The target is aspartate carbamoyltransferase from Pseudomonadota, possibly just one domain of it. The site centres on a helix carrying its Leu32, Val33, Gln35 and His36, with the N-terminal segment and the loop around its Pro52 nearby.

Target sequence: MSQTTHVFERTPDGGVQKVVLKDGADPAQLRLVRQHLQDIGDQFAKGDFSGPETIHGHDMPGLEALRQAKPGEMSVKYADLQNGAQLQFIASRPELIHALHSWIGAQLGDHGKDAVEGHSAHHHSMH

Starting nanobody: QVQLQESGGGLVQAGGSLRLSCAASGNAFGTGWMGWYRQAPGKEREFVAAILKSGSTGYADSVKGRFTISRDNAKNTVYLQMNSLKPEDTAVYYCASDFGQYWGQGTQVTVSS

Modelled complex:
Amino acid sequence: MSQTTHVFERTPDGGVQKVVLKDGADPAQLRLVRQHLQDIGDQFAKGDFSGPETIHGHDMPGLEALRQAKPGEMSVKYADLQNGAQLQFIASRPELIHALHSWIGAQLGDHGKDAVEGHSAHHHSMH
Amino acid sequence: QVQLQESGGGLVQAGGSLRLSCAASGNAFGTGWMGWYRQAPGKEREFVAAILKSGSTGYADSVKGRFTISRDNAKNTVYLQMNSLKPEDTAVYYCASDFGQYWGQGTQVTVSS
């Protein structure tokens, strides 16, 4: 039974990944959620996509284009959330933005019931 | 698909020690997070400890100072060293990956007074 909710959002210039603790989860895990996303952000900033490759192999949508990004064409920014953490991905070329969007779609499929697609300023059941 | 196999549970007297192991196969995705939870009869499953790929650890308050989580990344195995065991530590201990996305079958730990 998962302790976290993953929120993935496509944005015009890339995407956002958030991980937040579910209601009732032990708050002692908050520091680890934050460190976990910091680690992922650092790996992506170095061009290391080995985490996603481990489960999906080299054919996961978007990974090949992301690996071919040149310095300065993509950035990853970490931020704390009140009950979790987020990564913001920004890319400078439409091909890389499309690759990020494809990657986000695959993440939503892989996480199933523990993932939701979010919108930047809006989270309501009446969507 | 991630598969997790626990071992090392058993019966021990209060004050004693046990070491649990969790072997992960299928390259546990989210290789940054592996952890242990436990469930006593009639109670909800509760967090015990977790460790990131980097080696960073976190513990529930009830086990701090007595339990130590560690990992061997080459063997894709996580360990829980449980010292100074108390009867209230009696539970089925579950290995988990990805903040509880995947679970093992559990191993029984029984601490007698």
């Amino acid at each position: 039974m998962s302790q976290t909710t993953h929120v993935f959002e496509r944005t015009p210039d890339g995407g956002v990944q958030k991980v937040v603790l579910k209601d009732g989860a032990d708050p002692a895990q908050l520091r680890l959620v934050r460190q976990h996303l910091q680690d992922i952000g650092d790996q992506f900033a170095k061009g290391d996509f080995s985490g996603p490759e481990t489960i999906h192999g080299h054919d996961m949508p978007g990974l090949e284009a992301l690996r071919q990004a040149k310095p300065g064409e993509m950035s990853v920014k970490y931020a704390d959330l009140q009950n979790g953490a987020q990564l913001q991905f920004i890319a400078s070329r439409p091909e890389l933005i499309h690759a990020l969007h494809s990657w986000i779609g695959a993440q939503l499929g892989d996480h199933g019931k523990d993932a939701v697609e979010g919108h930047s300023a809006h989270h309501h059941s009446m969507h | 698909q991630v598969q997790l196999q626990e071992s090392g549970g058993g019966l021990v007297q209060a004050g004693g020690s046990l070491r649990l192991s969790c072997a992960a196969s299928g390259n546990a995705f989210g290789t940054g997070w592996m952890g242990w939870y436990r469930q006593a009869p009639g109670k909800e499953r509760e967090f015990v400890a977790a460790i990131l790929k980097s080696g960073s650890t976190g513990y529930a308050d009830s086990v701090k100072g007595r339990f130590t989580i560690s990992r061997d990344n080459a063997k894709n195995t996580v360990y829980l060293q449980m010292n100074s065991l108390k009867p209230e530590d009696t539970a089925v201990y579950y290995c988990a990956s990805d903040f509880g996305q995947y679970w093992g079958q559990g191993t029984q730990v029984t601490v007698s007074s």

Residues are numbered sequentially along each chain, not by an antibody convention. At the start, the binder's Trp33, Phe47, Leu52 and Phe99 lie against the helix, while its CDR3 backbone hydrogen bonds to the target's N-terminal segment. All structures and outcomes here are computed, not measured. Each step swaps binder residues in the best design so far and is compared with that design.

## Step 1: CDR1 and CDR2

What does Phe29→Leu + Gly58→Arg do? Phe29 has no consistent contact, and Gly58 grazes the target's Arg31 and Leu32.

The pair comes out behind in the prediction and is dropped. The variant has no reliable pose. An arginine near the target's Arg31 could be repelled, but neither swap is tested alone.

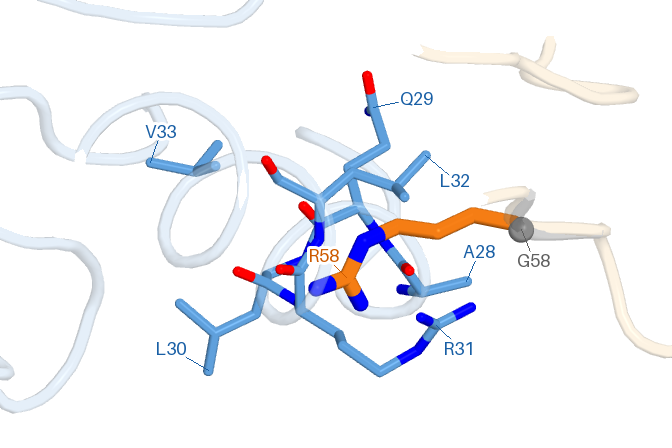
Gly58→Arg near the target's Arg31 and Leu32, overlaid on the earlier pose, with the old side chain gray, the new one orange and target residues blue. In every panel, a dashed line is a polar contact in that particular model; some don't hold up in repeat predictions, and the text doesn't count them.

## Step 2: Within CDR2

How does Leu52→Val + Ser54→Thr fare? Leu52 rests against the target's Leu32, Gln35 and His36, while Ser54 brushes its Asp39.

These swaps are expected to hurt, so the starting design stays. No clear binding arrangement emerges. Valine is shorter and branches closer to the backbone, so it may fit the helix less well than leucine.

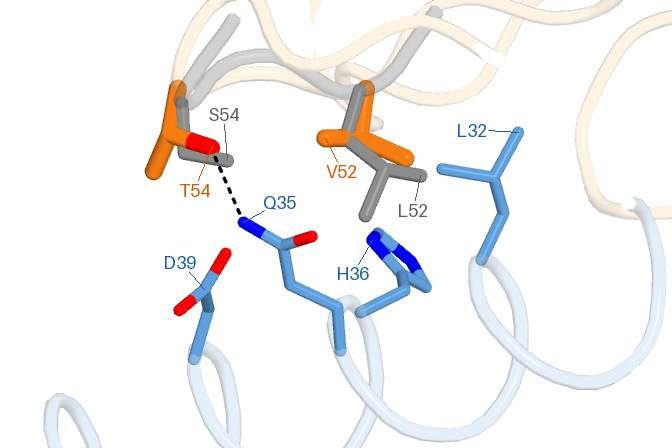
Leu52→Val + Ser54→Thr beside the target's Leu32, Gln35, His36 and Asp39.

## Step 3: Glutamate and tyrosine

What about Gly32→Glu + Leu52→Tyr? Gly32 makes no lasting contact, whereas Leu52 sits on the target's Leu32, Gln35 and His36.

The variant is expected to be a weaker binder and is set aside. Its placement is uncertain. Tyrosine may be too large for leucine's spot, or CDR1 may need glycine's flexibility.

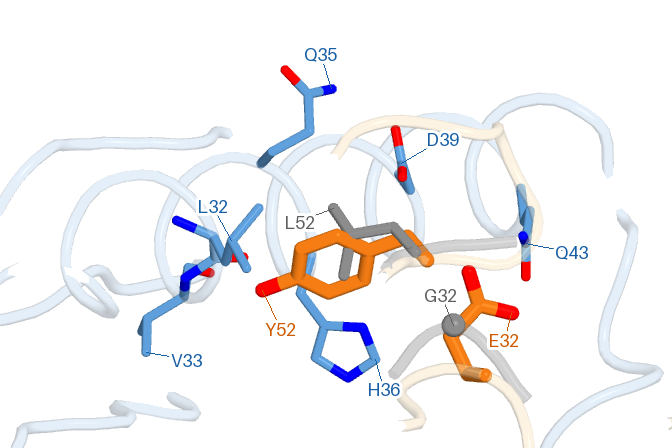
Gly32→Glu + Leu52→Tyr, overlaid on the earlier pose, near the target's Leu32, His36 and Asp39.

## Step 4: Serine and proline

Where does Gly30→Ser + Leu52→Pro lead? Gly30 has no regular partner on the target, and Leu52 lies against the helix.

In the prediction this design falls behind, and it is not kept. It finds no convincing pose. Proline both shortens the side chain and restricts the backbone, making it the likelier cause, though the pairing leaves that open.

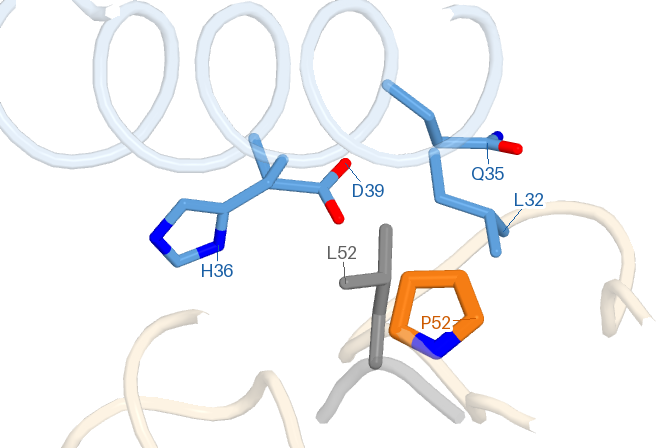
Leu52→Pro facing the target's Leu32, Gln35 and His36.

## Step 5: Position 29

What happens with Phe29→Ser alone? The phenylalanine has no stable contact with the target.

The swap is expected to help, and the variant becomes the best design so far. Ser29 lightly touches the target's Pro52, His56 and Asp110, and the binder's Trp33 gains a hydrogen bond to the target's Gln29. Serine's own contacts are slight, so the benefit may come from letting CDR1 settle closer once the bulky ring is gone.

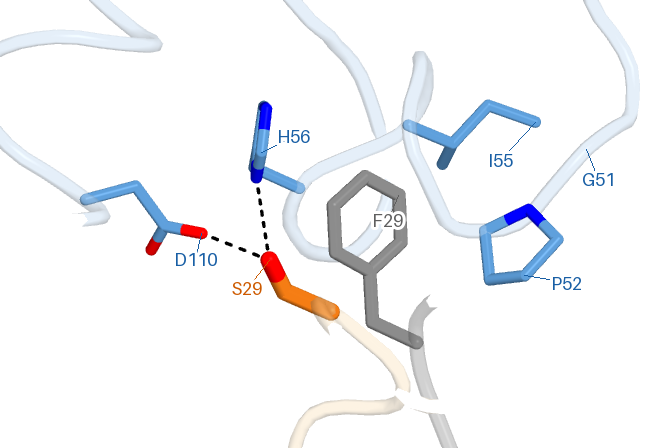
Phe29→Ser near the target's Pro52, His56 and Asp110.

## Step 6: CDR1 and CDR3

What is the effect of Thr31→Tyr + Gly100→Ile? Thr31 skims the target's Pro52 and Glu53, and Gly100 forms a backbone-to-backbone hydrogen bond with its Ser2.

The pair comes out far behind in the prediction and is discarded. No dependable pose remains. Both swaps add bulk, and isoleucine could disturb the close backbone approach that glycine allows.

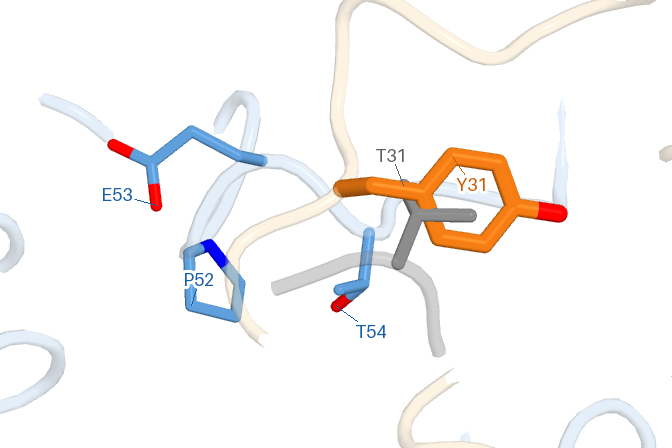
Thr31→Tyr beside the target's Pro52, Glu53 and Thr54.

## Step 7: Aspartate and glutamine

How does the design respond to Ser29→Asp + Leu52→Gln? Ser29 grazes the target's Pro52, His56 and Asp110, while Leu52 leans on its Leu32, Gln35 and His36.

A much weaker binder is expected, so neither swap stays. The model cannot place the variant with confidence. Aspartate may be repelled by the target's Asp110, and glutamine puts a polar amide where a hydrophobic side chain lay.

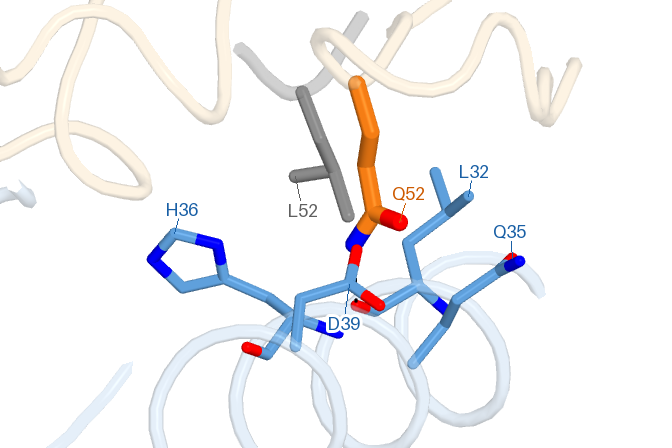
Leu52→Gln next to the target's Leu32, Gln35 and His36.

## Step 8: Position 100

What does Gly100→Asn do by itself? The glycine's backbone hydrogen bonds to that of the target's Ser2.

This swap is expected to hurt and is left out. The resulting pose is unreliable. As with isoleucine in step 6, there may be little room for a side chain here, or the loop may need a bend that glycine makes most easily.

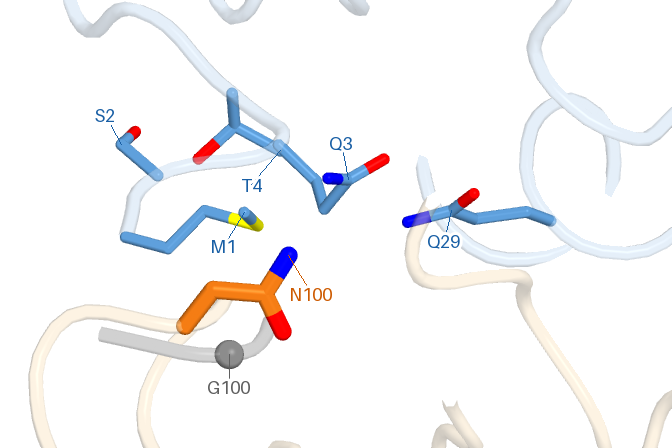
Gly100→Asn by the target's Met1, Ser2, Gln3 and Thr4.

## Step 9: Asparagine and phenylalanine

How does Ser29→Asn + Leu52→Phe compare? Ser29 sits lightly against the target's Pro52, His56 and Asp110, and Leu52 contacts the helix.

The prediction puts this variant far behind, and it is dropped. It has no well-defined pose. Phenylalanine keeps position 52 hydrophobic, so if that swap is responsible, shape matters there as well as greasiness.

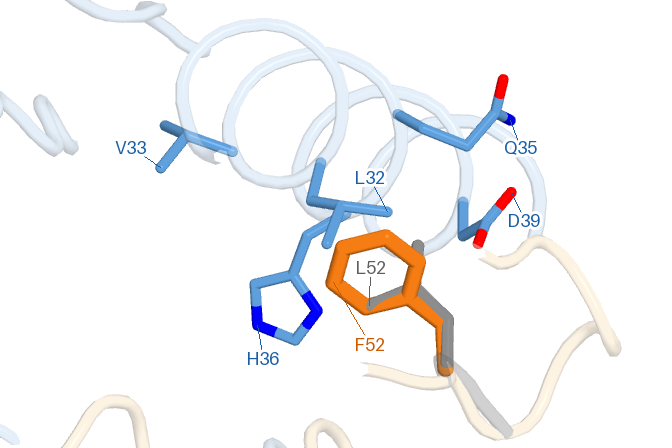
Leu52→Phe, overlaid on the earlier pose, near the target's Leu32, Gln35 and His36.

## Step 10: Within CDR1

What follows from Ala28→Gln + Gly32→Leu? The binder's Ala28 just reaches the target's Pro52, and Gly32 now makes a backbone hydrogen bond to the target's Glu53.

Together the swaps are expected to hurt badly, and both are rejected. No trustworthy pose is found. A leucine side chain could crowd the approach to the target's Glu53, although the glutamine may contribute.

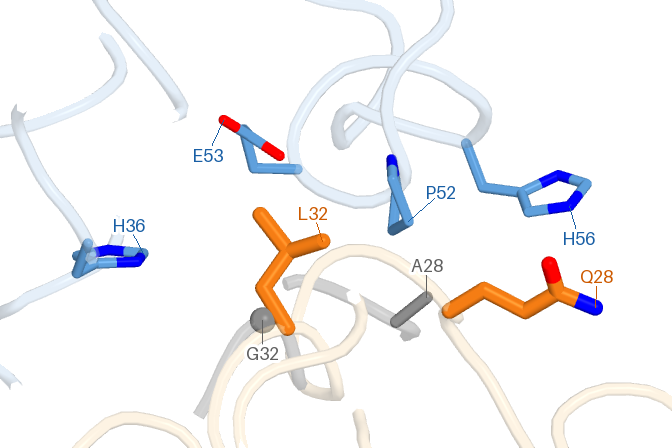
Ala28→Gln + Gly32→Leu near the target's His36, Pro52, Glu53 and His56.

## Step 11: Positions 29 and 32

And Ser29→Phe + Gly32→Pro? Ser29 brushes the target's Pro52, His56 and Asp110, while Gly32's backbone bonds to its Glu53.

This design is expected to be a much weaker binder and goes no further. Its position on the target is unresolved. It undoes the favorable swap of step 5, and proline, which is rigid and has no backbone NH, may also distort the loop.

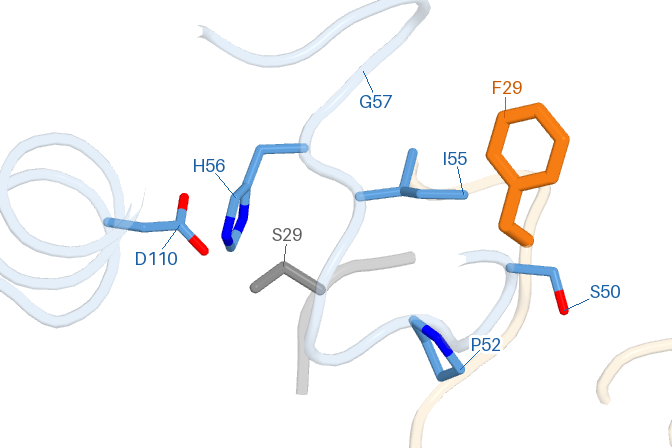
Ser29→Phe, overlaid on the earlier pose, near the target's Pro52, His56 and Asp110.

## Step 12: Position 52

What does Leu52→Pro do without a second swap? Leu52 still nestles against the target's Leu32, Gln35 and His36.

It comes out far behind in the prediction, so leucine stays. Again there is no credible pose, and here proline alone accounts for it. Together with the paired trials of valine, tyrosine, glutamine and phenylalanine, this suggests that leucine's size and shape suit the helix.

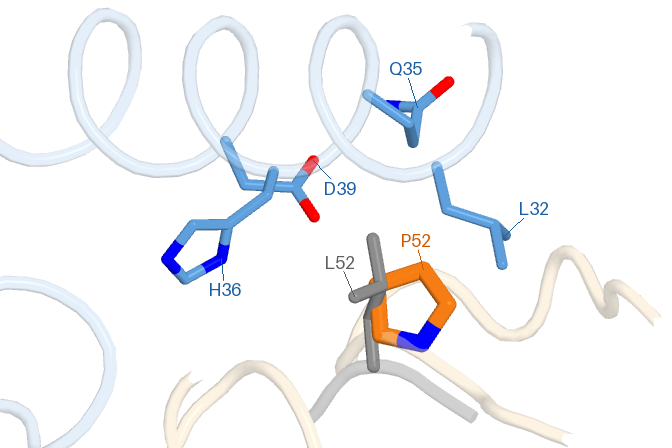
Leu52→Pro alongside the target's Leu32, Gln35, His36 and Asp39.

## Step 13: Arginine and threonine

What comes of Gly30→Arg + Ser56→Thr? Gly30 now grazes the target's Pro52, and Ser56 has only faint contact with its Leu32 and Gln35.

The pair comes out ahead in the prediction, and both swaps enter the best design so far. Arg30 lies against the target's Asp110 and His111, forming a salt bridge with the first and a hydrogen bond with the second. Thr56 presses on the target's Gln35, and Ser29 on its Pro52. Arginine's reach and charge are a plausible explanation, but threonine's extra methyl group may share the credit.

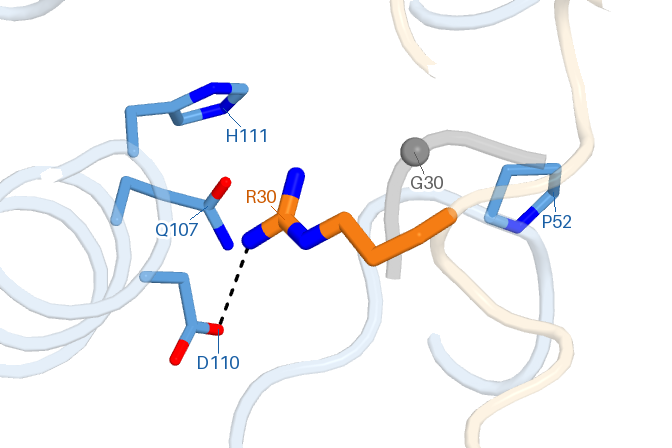
Gly30→Arg near the target's Pro52, Asp110 and His111.

## Step 14: Two leucines

What changes with Ala28→Leu + Asp98→Leu? The binder's Ala28 skims the target's Pro52, and Asp98 lightly touches its His6 and His111.

The prediction is about level, and the swaps are not adopted. Leu28 finds no steady partner, while Leu98 meets the target's Ile55. The binder's Tyr37 gains packing with the target's Gln29, and its Trp103 gains contacts with the target's Met1 and Gln3. However, Ser29 loses its packing on the target's Pro52, and Arg30 its hold on the target's His111, so gains and losses may cancel.

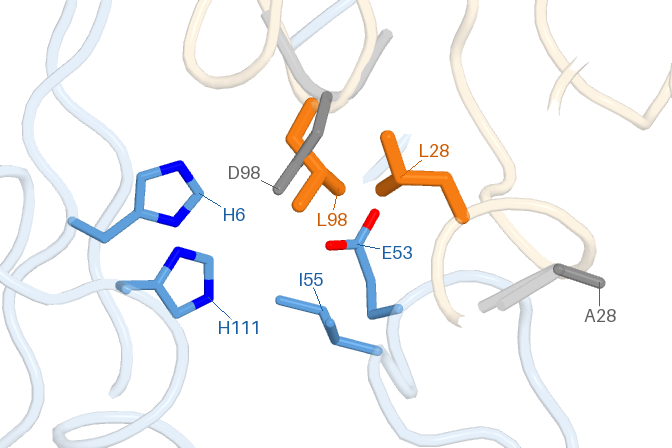
Ala28→Leu + Asp98→Leu with the target's His6, Ile55 and His111.

## Step 15: Two aromatics

How does Ser29→Trp + Leu52→Phe turn out? Ser29 rests on the target's Pro52, and Leu52 on its Leu32, Gln35 and His36.

These swaps are expected to hurt greatly, and neither is retained. The variant lacks a settled pose. Either ring could be too bulky, which would agree with steps 5 and 9.

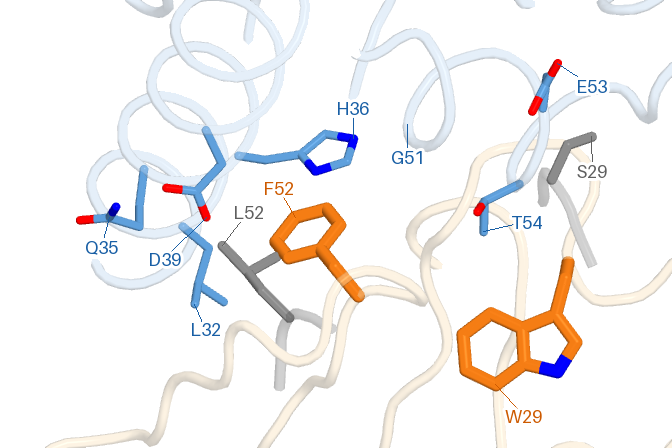
Ser29→Trp + Leu52→Phe with the target's Leu32, His36, Gly51 and Glu53.

## Step 16: Positions 32 and 50

What about Gly32→Asn + Ala50→Met? In this design Gly32 just touches the target's His36, and Ala50 grazes the target's Leu32.

The variant is expected to be a far weaker binder and is set aside. Its pose is too uncertain to interpret. Both small residues lie close to the helix, where larger ones may not fit. Glycine's role at 32 remains an inference, since it is only ever swapped in pairs.

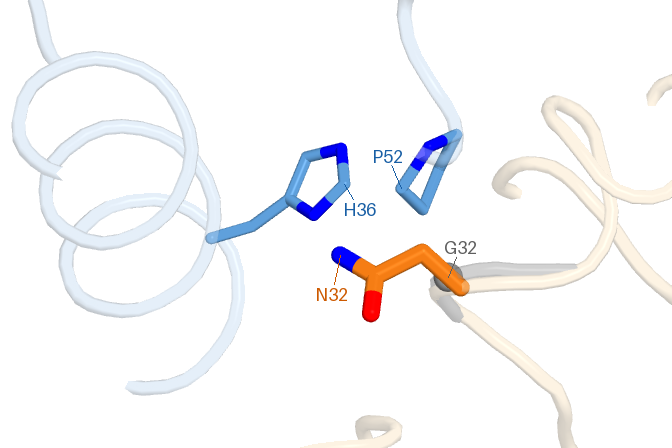
Gly32→Asn, overlaid on the earlier pose, near the target's His36 and Pro52.

## Step 17: Position 101

What does Gln101→Glu bring? The glutamine has glancing contact with the target's His111 and Asp114.

Predicted binding is essentially unchanged, and glutamine stays. Glu101 lies against the target's Asp114, bringing two negative charges together, and Ser29 no longer packs against the target's Pro52. Closer contact may offset the repulsion, or this position may simply matter little.

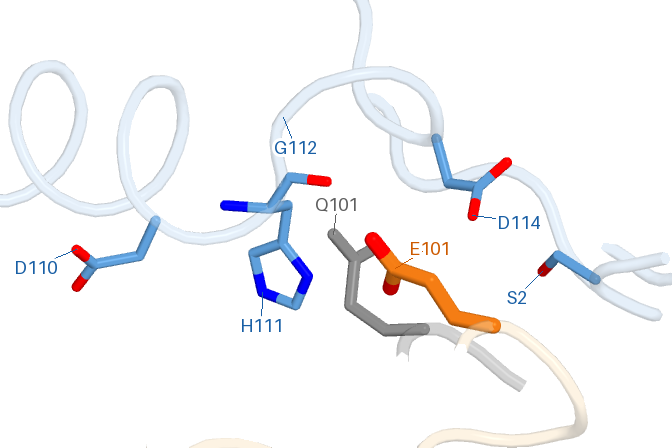
Gln101→Glu beside the target's His111 and Asp114.

## Step 18: Within CDR3

What does Asp98→Trp + Phe99→Leu do? Asp98 brushes the target's His6 and His111. Phe99 lies against the target's Thr4, Leu32, Val33 and His36 and shares a backbone hydrogen bond with its Gln3.

A stronger binder is expected, and both swaps are kept. The pose shifts: Trp98 covers the target's Val33, His36, Ile40 and Glu53, while Leu99 moves to its His6, Val19 and His111. The binder's Trp33 gains the target's Val33 and His36, and its Arg45 makes a backbone hydrogen bond to the target's Gln3. Arg30 loses its salt bridge and its bond to the target's His111, and Ser29 its packing on the target's Pro52. Broader hydrophobic contact probably outweighs those losses, though the two swaps cannot be credited separately.

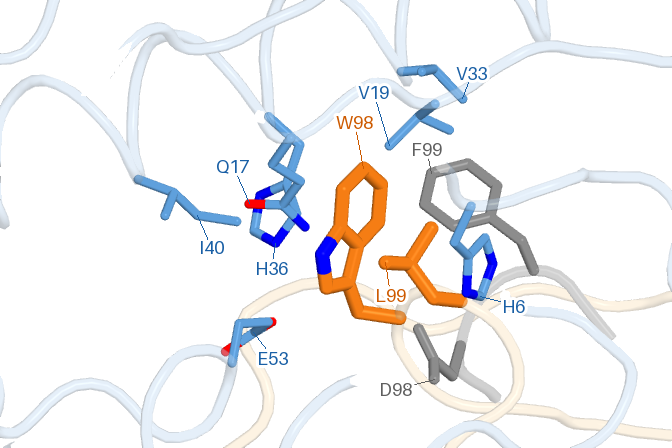
Asp98→Trp + Phe99→Leu among the target's His6, Val19, Val33, His36, Ile40 and Glu53.

## The overall best design

The best design carries Phe29→Ser + Gly30→Arg + Ser56→Thr + Asp98→Trp + Phe99→Leu. It comes out far ahead of the start in the prediction, with moderate confidence in its modelled interface.

Final sequence: QVQLQESGGGLVQAGGSLRLSCAASGNASRTGWMGWYRQAPGKEREFVAAILKSGTTGYADSVKGRFTISRDNAKNTVYLQMNSLKPEDTAVYYCASWLGQYWGQGTQVTVSS

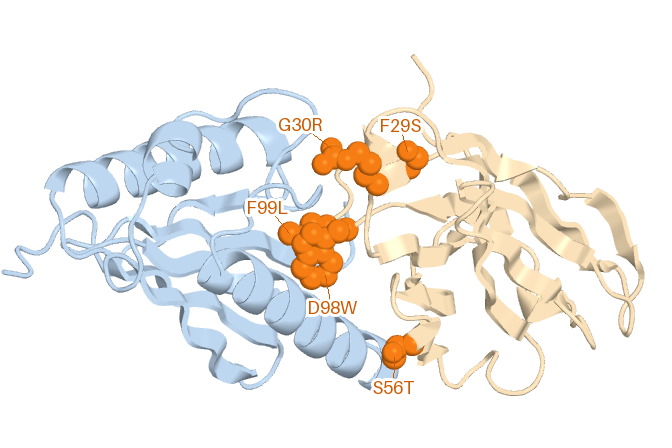
The whole final complex, with the target pale blue, the binder pale orange and side chains that differ from the start as orange spheres.

## What this target wants

The predictions favor hydrophobic cover along the target's helix from Ala28 to Ile40, supplied by the binder's Trp33, Phe47, Leu52 and Trp98. Leucine appears to be the best fit tried at 52. In CDR3, they favor a large aromatic at 98 paired with leucine at 99, which reaches the target's strands at His6 and Val19.

In CDR1 they favor serine over phenylalanine at 29, and polar contacts with the target's loop: Asn27 bonds to the backbone of its Gly57, Arg30 to that of its Ser50, and Thr31 and the Gly32 backbone to its Glu53. Arginine at 30 is favored together with threonine at 56, but its partner changes with the pose. The binder's framework adds a salt bridge from Glu44 to the target's Lys22.

The predictions argue against proline at binder position 52 and asparagine at 100. Less certainly, because the evidence comes from paired swaps, they discourage other replacements for Leu52, any side chain at 32, and added bulk near the helix at 50 and 58.